Interviewer: The target is the mRNA interferase MazF from endosymbiont DhMRE of Dentiscutata heterogama: MASGEVKKGEVYLYWIGRKEARGSEIKKIRPGVVVFTDNLNKWNYRFIVAPITKRTKTFLDFEVPVIVNNKEGLAILDQIKTVDKSRLIKKLGKLTEKEMLMIREKIDLVFD

The starting design is a 74-residue minibinder: QRSPEDERLFRRLARIMRLRGQNPYAEDPDDPYVPLTPEQVAAQNARAEAQYVRAMADPEAFLDRWWRGEEDAP

Predicted starting complex, target first:
């Protein structure tokens, strides 16, 4: 579980779950980039995270090329999710300013 | 608490999330419902738990295998 302050632009290994009708969660573990942080009165943090896929050829306007630990991937901005800090496993690094600017540009284009 | 810039960013992210049926203020179900038999659920849970244990024990080694496709479902 990550223990430090989580900042926009940081890349984490994190888990997500899928609920079944019986209440079980099936976990998926993947890298993702924090695109927003928010402080809630009762909790330290909830975050909006964009998953990173290992696919390198982009076909969609909401996909942004990124490099994580010298590996090429895509940040998938239409699959963003709010996650609790307890789902973050390990900080892997952070995106460059250029990568974050590209992400912001794609987010801005959603309304045009 | 939020700057005007952060408020605008949040509103755009929230719009994306709502168009995808996601809740920007709280955790939501992560994936769409997939009908599974109890045996398939048990198998997926066992696989997922093994992956979680490996990722907690050595996150960087897990990421390397993940990038190579070695953690993908069969």
């Amino acid at each position: 579980m990550a223990s430090g302050e989580v900042k926009k632009g940081e890349v984490y290994l994190y888990w997500i779950g899928r609920k079944e009708a019986r209440g079980s969660e099936i976990k998926k573990i993947r890298p993702g980039v924090v695109v927003f942080t928010d402080n809630l009165n009762k909790w330290n943090y909830r975050f909006i995270v964009a998953p990173i896929t290992k696919r390198t050829k982009t076909f969609l306007d909401f996909e942004v090329p990124v490099i994580v630990n010298n590996k090429e991937g895509l940040a998938i901005l239409d699959q963003i999710k709010t996650v609790d800090k307890s789902r973050l496993i390990k900080k892997l690094g952070k995106l460059t300013e250029k990568e974050m600017l590209m992400i912001r540009e794609k987010i801005d284009l959603v309304f045009d | 608490q939020r700057s005007p810039e952060d408020e605008r960013l949040f509103r755009r992210l929230a719009r994306i999330m709502r168009l995808r049926g996601q809740n920007p203020y709280a955790e939501d179900p992560d994936d769409p419902y997939v009908p599974l038999t109890p045996e398939q659920v048990a198998a997926q849970n066992a696989r997922a738990e093994a992956q979680y244990v490996r990722a907690m024990a050595d996150p960087e080694a897990f990421l390397d295998r993940w990038w190579r496709g070695e953690e993908d479902a069969p």

How does it sit?

Designer: The structures are computed, and binding changes reflect how a model judges each interface, so nothing is measured. The binder's first helix lies against target Phe36, Ile48, Ile80 and Ile107. A long loop follows target Thr82 to Asp84, the second helix meets target Ile26 and Ile29, and the third covers target Pro31 and Lys54. This design is our initial reference.

Interviewer: What happens with Phe10Trp and Glu27Leu in the binder?

Designer: Phe10 rests on target Phe36 and Ile48, while loop residue Glu27 pairs with target Arg87. Predicted affinity holds steady, so the reference stays. Trp10 keeps only Phe36, and Leu27 trades its salt bridge for packing against target Arg46. Binder Asp28 now pairs with Arg87, perhaps compensating.

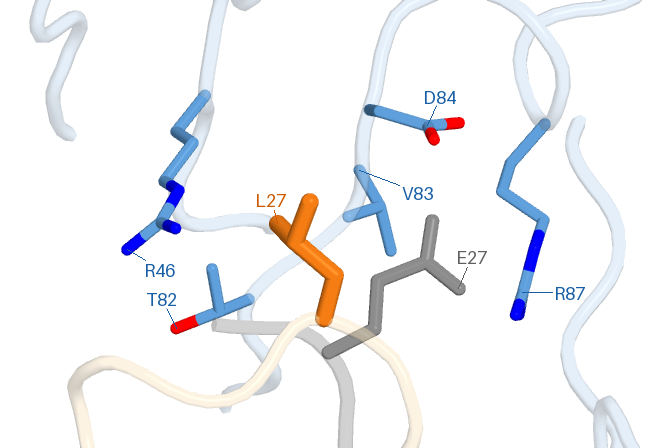
Glu27Leu near target Arg46, Asp84 and Arg87, with the old side chain gray, the new orange and target residues blue. Only one of the repeated predictions is pictured each time, with dashes for its possible hydrogen bonds; some don't hold up in repeat predictions, and the text doesn't count them.

Interviewer: And Asp31Glu with Tyr52Leu?

Designer: Asp31, in the loop, grazes target Lys81; Tyr52, in the second helix, contacts target Trp15 and Ile29. Predicted affinity increases, and both substitutions enter the reference. Glu31 reaches target Arg18, and Leu52 sits between target Ile29 and Ile89. Longer reach or snugger hydrophobic packing could be responsible.

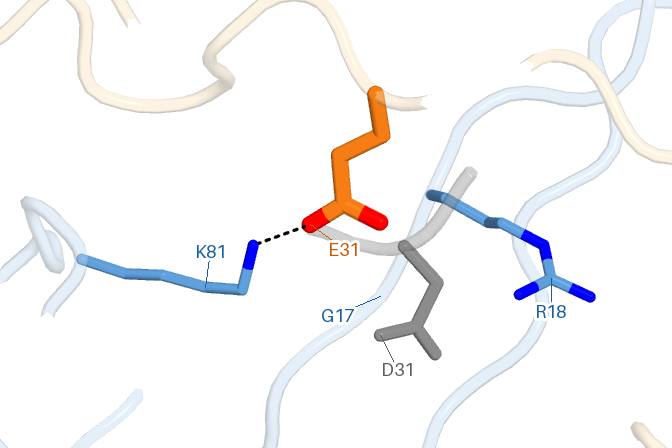
Asp31Glu near target Arg18 and Lys81, with the old binder overlaid on the new pose.

Interviewer: What about Tyr33Glu?

Designer: This loop tyrosine leans on target Glu20 and Ala21. Predicted affinity is essentially unchanged, as is the reference. Glu33 finds no lasting partner, suggesting the ring contributes little.

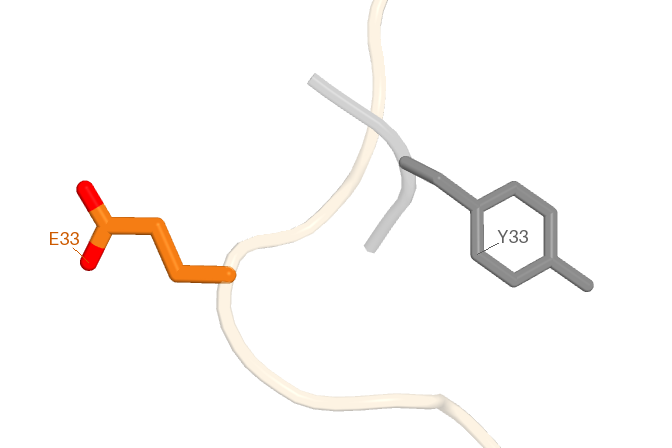
Tyr33Glu, with the old binder overlaid on the new pose and no target residue close enough to draw.

Interviewer: Arg12Tyr with Trp66Phe?

Designer: Arg12, in the first helix, pairs with target Asp108 and Asp112. Trp66, in the third, spans target Arg30, Pro31, Thr53 and Lys54. The pair decreases predicted affinity and is dropped. Both salt bridges vanish, and Phe66 retains only Arg30 and Pro31, losing its hydrogen bonds. The smaller ring may cover too little.

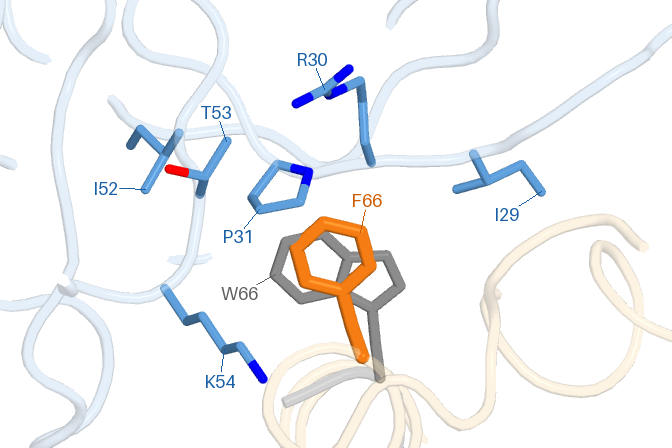
Trp66Phe beside target Pro31, Thr53 and Lys54.

Interviewer: Suppose Tyr33Glu comes with Asp28Ser?

Designer: Tyr33 still touches target Glu20 and Ala21; loop residue Asp28 pairs with target Arg87 but sits near target Glu25. Predicted affinity increases, making this candidate the reference. Ser28 hydrogen-bonds to target Thr82's backbone and meets Lys81, while Glu33 hardly engages. Since Tyr33Glu alone is neutral, serine probably helps, anchoring the loop and removing a repulsion.

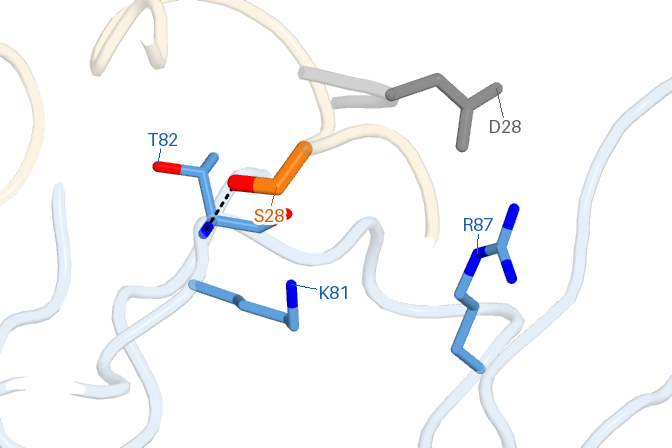
Asp28Ser beside target Lys81, Thr82 and Arg87.

Interviewer: How do Leu13Thr and Leu19Arg fare?

Designer: Both are in the first helix. Leu13 nestles among target Val35, Phe36, Ile48, Ile80 and Ile107, and Leu19 touches target Phe111. Predicted affinity decreases, so neither is kept. Thr13 loses Val35 and Phe36, and Arg19 leaves Phe111. Polar replacements probably suit these greasy surfaces poorly.

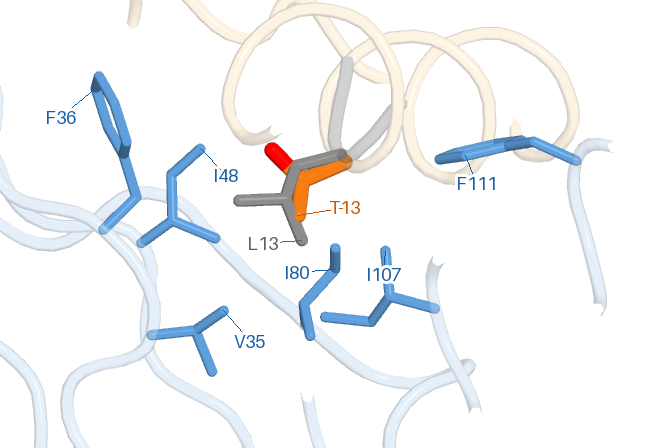
Leu13Thr among target Val35, Phe36, Ile48, Ile80 and Ile107.

Interviewer: And Arg12Tyr with Leu13Phe?

Designer: Arg12 has its two aspartate partners, and Leu13 its hydrophobic pocket. Predicted affinity stays level, and the reference stands. Phe13 keeps all of leucine's contacts, while Tyr12 hydrogen-bonds to target Leu77's backbone. The pocket apparently accepts a ring, and those salt bridges seem replaceable.

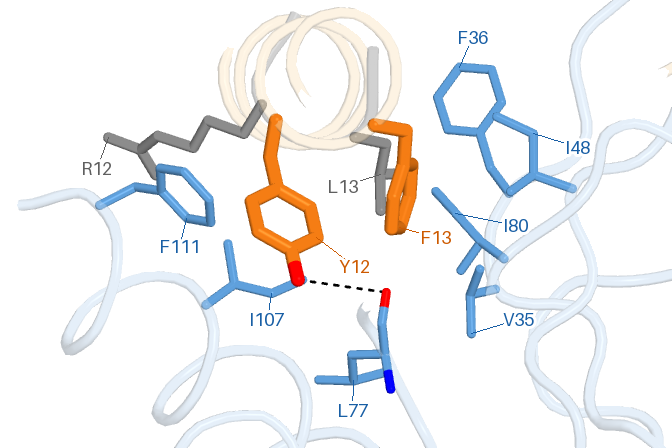
Leu13Phe and Arg12Tyr near target Phe36, Leu77 and Ile107.

Interviewer: Phe10Val with Pro59Glu?

Designer: Phe10 covers target Phe36 and Ile48; Pro59, in the third helix, meets target Lys90. Predicted affinity decreases sharply, and the candidate is discarded. The model cannot place this binder reliably, so contacts offer no explanation.

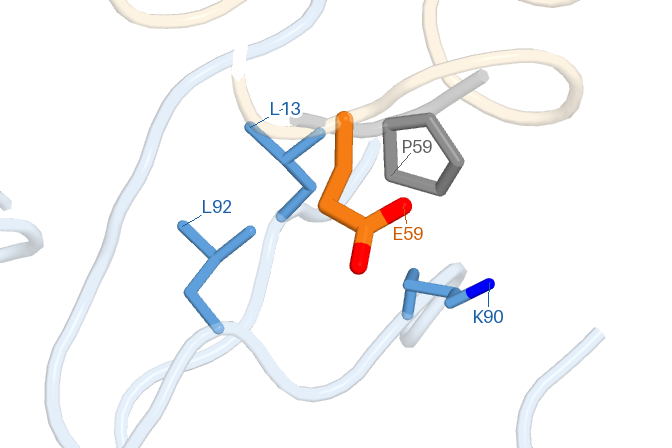
Pro59Glu near target Leu13, Lys90 and Leu92.

Interviewer: What does Leu63Tyr do?

Designer: Leu63, in the third helix, touches target Pro31, Asn69 and Leu92. This substitution increases predicted affinity and joins the reference. Tyrosine keeps those partners, adds target Val68 and Lys71, and hydrogen-bonds to Val68's backbone. A larger ring with a polar tip seems to suit this partly polar patch.

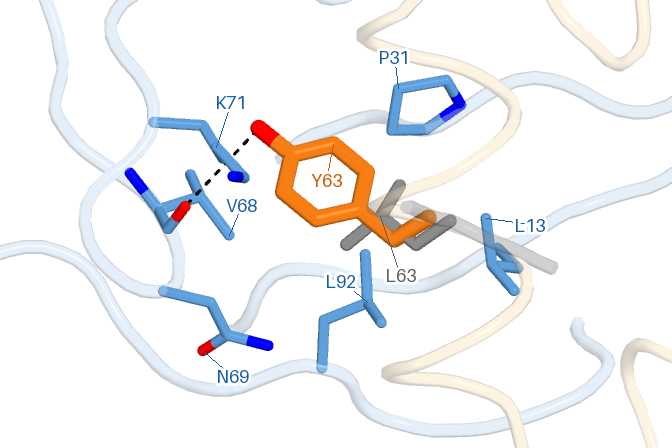
Leu63Tyr near target Pro31, Val68 and Lys71.

Interviewer: Take Glu27Leu, Ser28Arg and Asp72Asn together.

Designer: Glu27 pairs with target Lys19 and Arg87, Ser28 holds target Thr82, and Asp72, in the tail, pairs with target Lys54. Predicted affinity decreases; the reference stays. All three replacements make only glancing contact. Removing acids and adding arginine near basic target residues is plausibly unfavorable, though the effects are inseparable.

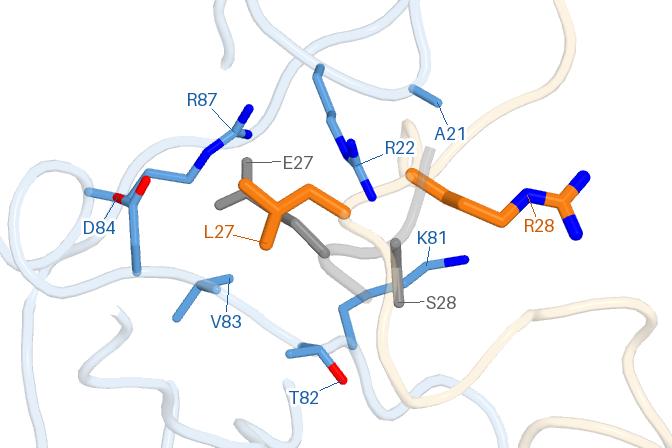
Glu27Leu and Ser28Arg near target Lys81, Thr82 and Arg87.

Interviewer: Tyr25Asn, Ala26Glu and Ala48Thr?

Designer: In the loop, Tyr25's backbone hydrogen-bonds to target Arg46, and Ala26 brushes Arg46 and Thr82. Ala48, in the second helix, touches target Ile26 and Lys27. Predicted affinity increases, and all three carry forward. The loop positions keep similar contacts, while Thr48 adds a hydrogen bond to Ile26's backbone. That may contribute, but no candidate isolates it.

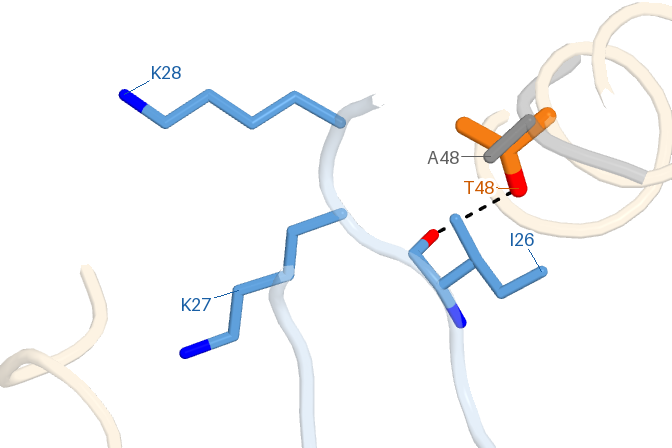
Ala48Thr beside target Ile26, Lys27 and Lys28.

Interviewer: What about Ser28Val with Pro29Tyr?

Designer: Ser28 bonds to target Thr82, and neighboring Pro29 skims target Lys81. There is a decrease in predicted affinity, so both are dropped. Val28 keeps the backbone-to-backbone bond but lacks serine's hydroxyl; Tyr29 reaches target Gly17 and Lys19. Losing the hydroxyl or proline's rigidity might loosen the loop.

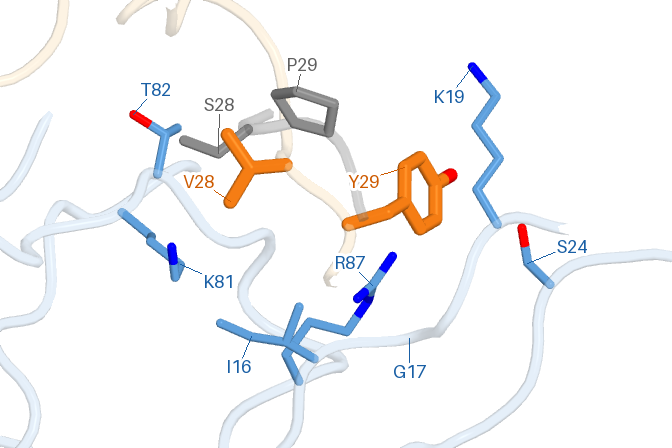
Ser28Val and Pro29Tyr near target Gly17, Lys19 and Thr82.

Interviewer: Leu13Ile with Glu27Pro?

Designer: Leu13 fills its pocket; Glu27 has its salt bridges and a hydrogen bond to target Asp84's backbone. Predicted affinity decreases, leaving the reference in place. Ile13 misses target Val35, and Pro27 forfeits those polar links. Either could matter.

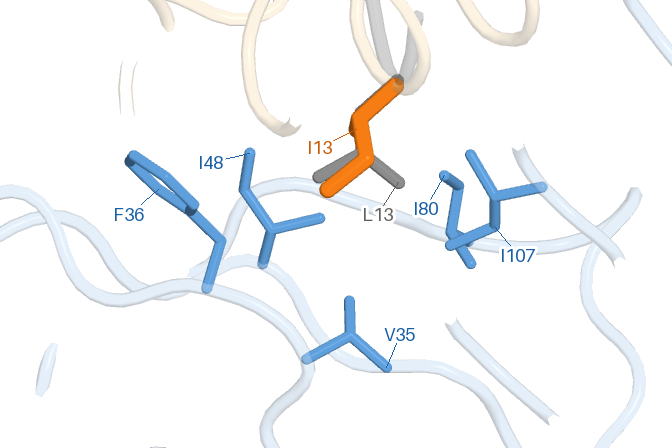
Leu13Ile near target Val35, Phe36 and Ile48.

Interviewer: And those two plus Gln44Glu?

Designer: Leu13 and Glu27 start as before, and Gln44, in the second helix, just reaches target Ile26 and Lys27. Against the reference, predicted affinity again decreases, and nothing is kept. Glu44 settles against Ile26, apparently too little to offset the same losses.

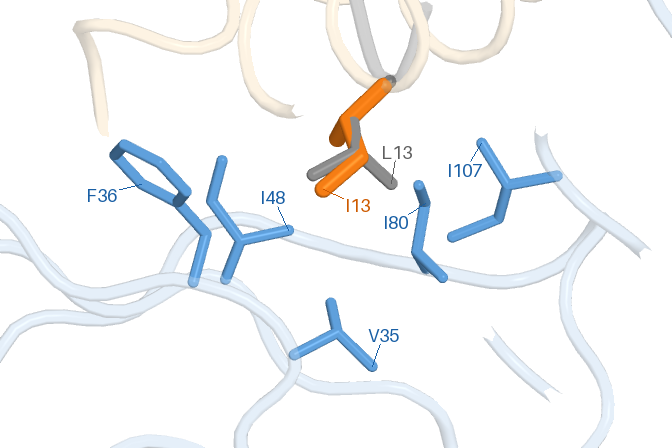
Leu13Ile among target Val35, Ile80 and Ile107.

Interviewer: Arg20Leu with Trp66Tyr?

Designer: Arg20, in the first helix, hydrogen-bonds to the backbones of target Asp78 and Ile80; Trp66 covers target Pro31, Thr53 and Lys54. This candidate decreases predicted affinity and is set aside. Leu20 merely touches Asp78, and Tyr66 only Pro31. Leucine's side chain cannot hydrogen-bond, and tyrosine, like phenylalanine, may be too small.

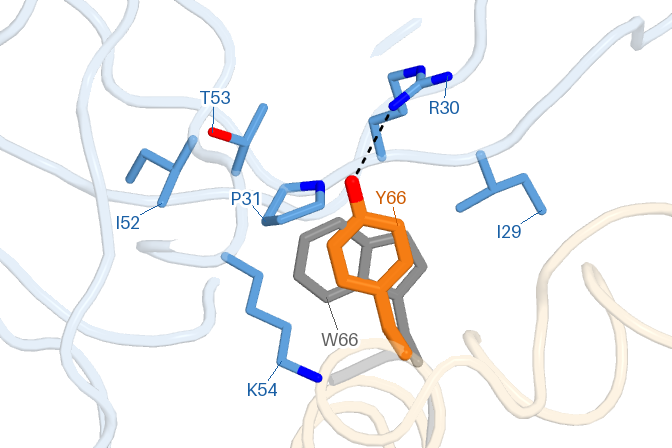
Trp66Tyr beside target Pro31, Thr53 and Lys54.

Interviewer: Glu27Ala with Thr48Ser?

Designer: Glu27 pairs with target Lys19 and Arg87, and Thr48 holds target Ile26 and Lys27. Predicted affinity decreases, so the reference remains. Ala27 loses the salt bridges; Ser48 bonds to Lys27's backbone but stops packing. Both may be too short.

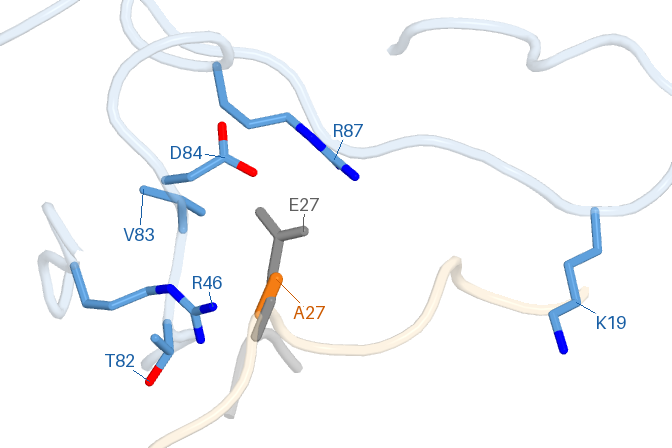
Glu27Ala near target Lys19, Asp84 and Arg87.

Interviewer: Arg20Leu with Gln51Trp?

Designer: Arg20 has its bonds to the target backbone, while Gln51, in the second helix, grazes target Ile29. Predicted affinity decreases steeply, and both are rejected. Leu20 again loses those bonds, while Trp51 spreads across target Ile26 to Ile29. The contacts do not explain so large a drop.

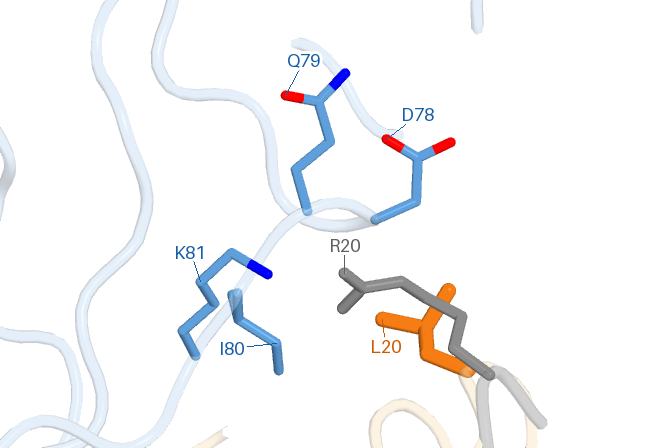
Arg20Leu beside target Asp78, Gln79 and Ile80.

Interviewer: And Trp67Met?

Designer: Trp67, in the third helix, touches target Lys54 and Lys71 and hydrogen-bonds to target Glu72's backbone. Predicted affinity barely moves, and the reference keeps tryptophan. Met67 retains both lysine contacts without the bond, suggesting packing matters more here.

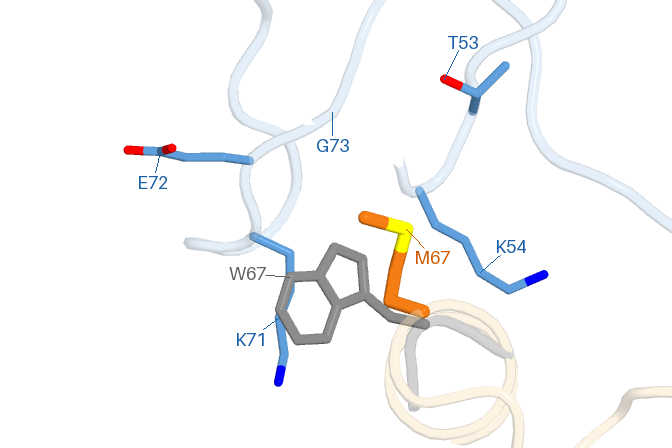
Trp67Met near target Lys54, Lys71 and Glu72.

Interviewer: Which design comes out best?

Designer: The one combining Tyr25Asn, Ala26Glu, Asp28Ser, Asp31Glu, Tyr33Glu, Ala48Thr, Tyr52Leu and Leu63Tyr. Its modelled interface is confident, and its predicted affinity increases greatly over the start.

Its sequence is: QRSPEDERLFRRLARIMRLRGQNPNEESPDEPEVPLTPEQVAAQNARTEAQLVRAMADPEAFYDRWWRGEEDAP

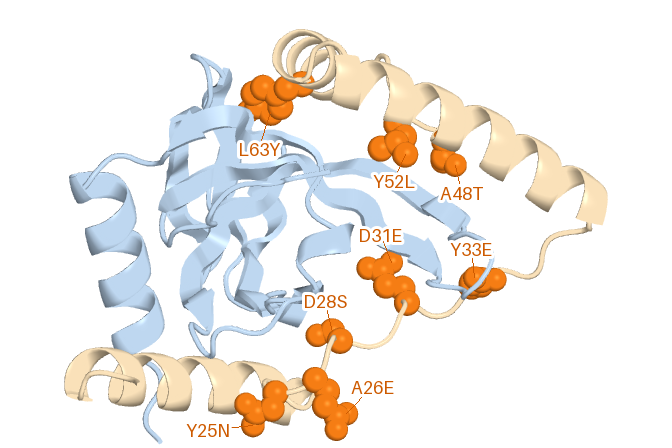
The final complex, with the target pale blue, the binder pale orange and changed side chains as orange spheres.

Interviewer: What does this target want from a binder?

Designer: The predictions favor hydrophobic bulk around target Phe36 and Ile48: an aromatic at binder position 10, and leucine or phenylalanine at 13. They also favor binder side chains that hydrogen-bond to target backbone, namely Arg20, Ser28, Thr48 and Tyr63, with Glu27 facing target Lys19 and Arg87. Binder Leu52 suits the target's isoleucines, and Trp66 spans target Pro31 to Lys54, while position 67 tolerates methionine.

With the caveat that most substitutions come in groups, the predictions argue against beta-branched residues at binder positions 10 and 13, leucine at 20, smaller rings at 66, and stripping the polar anchors from 27 and 28.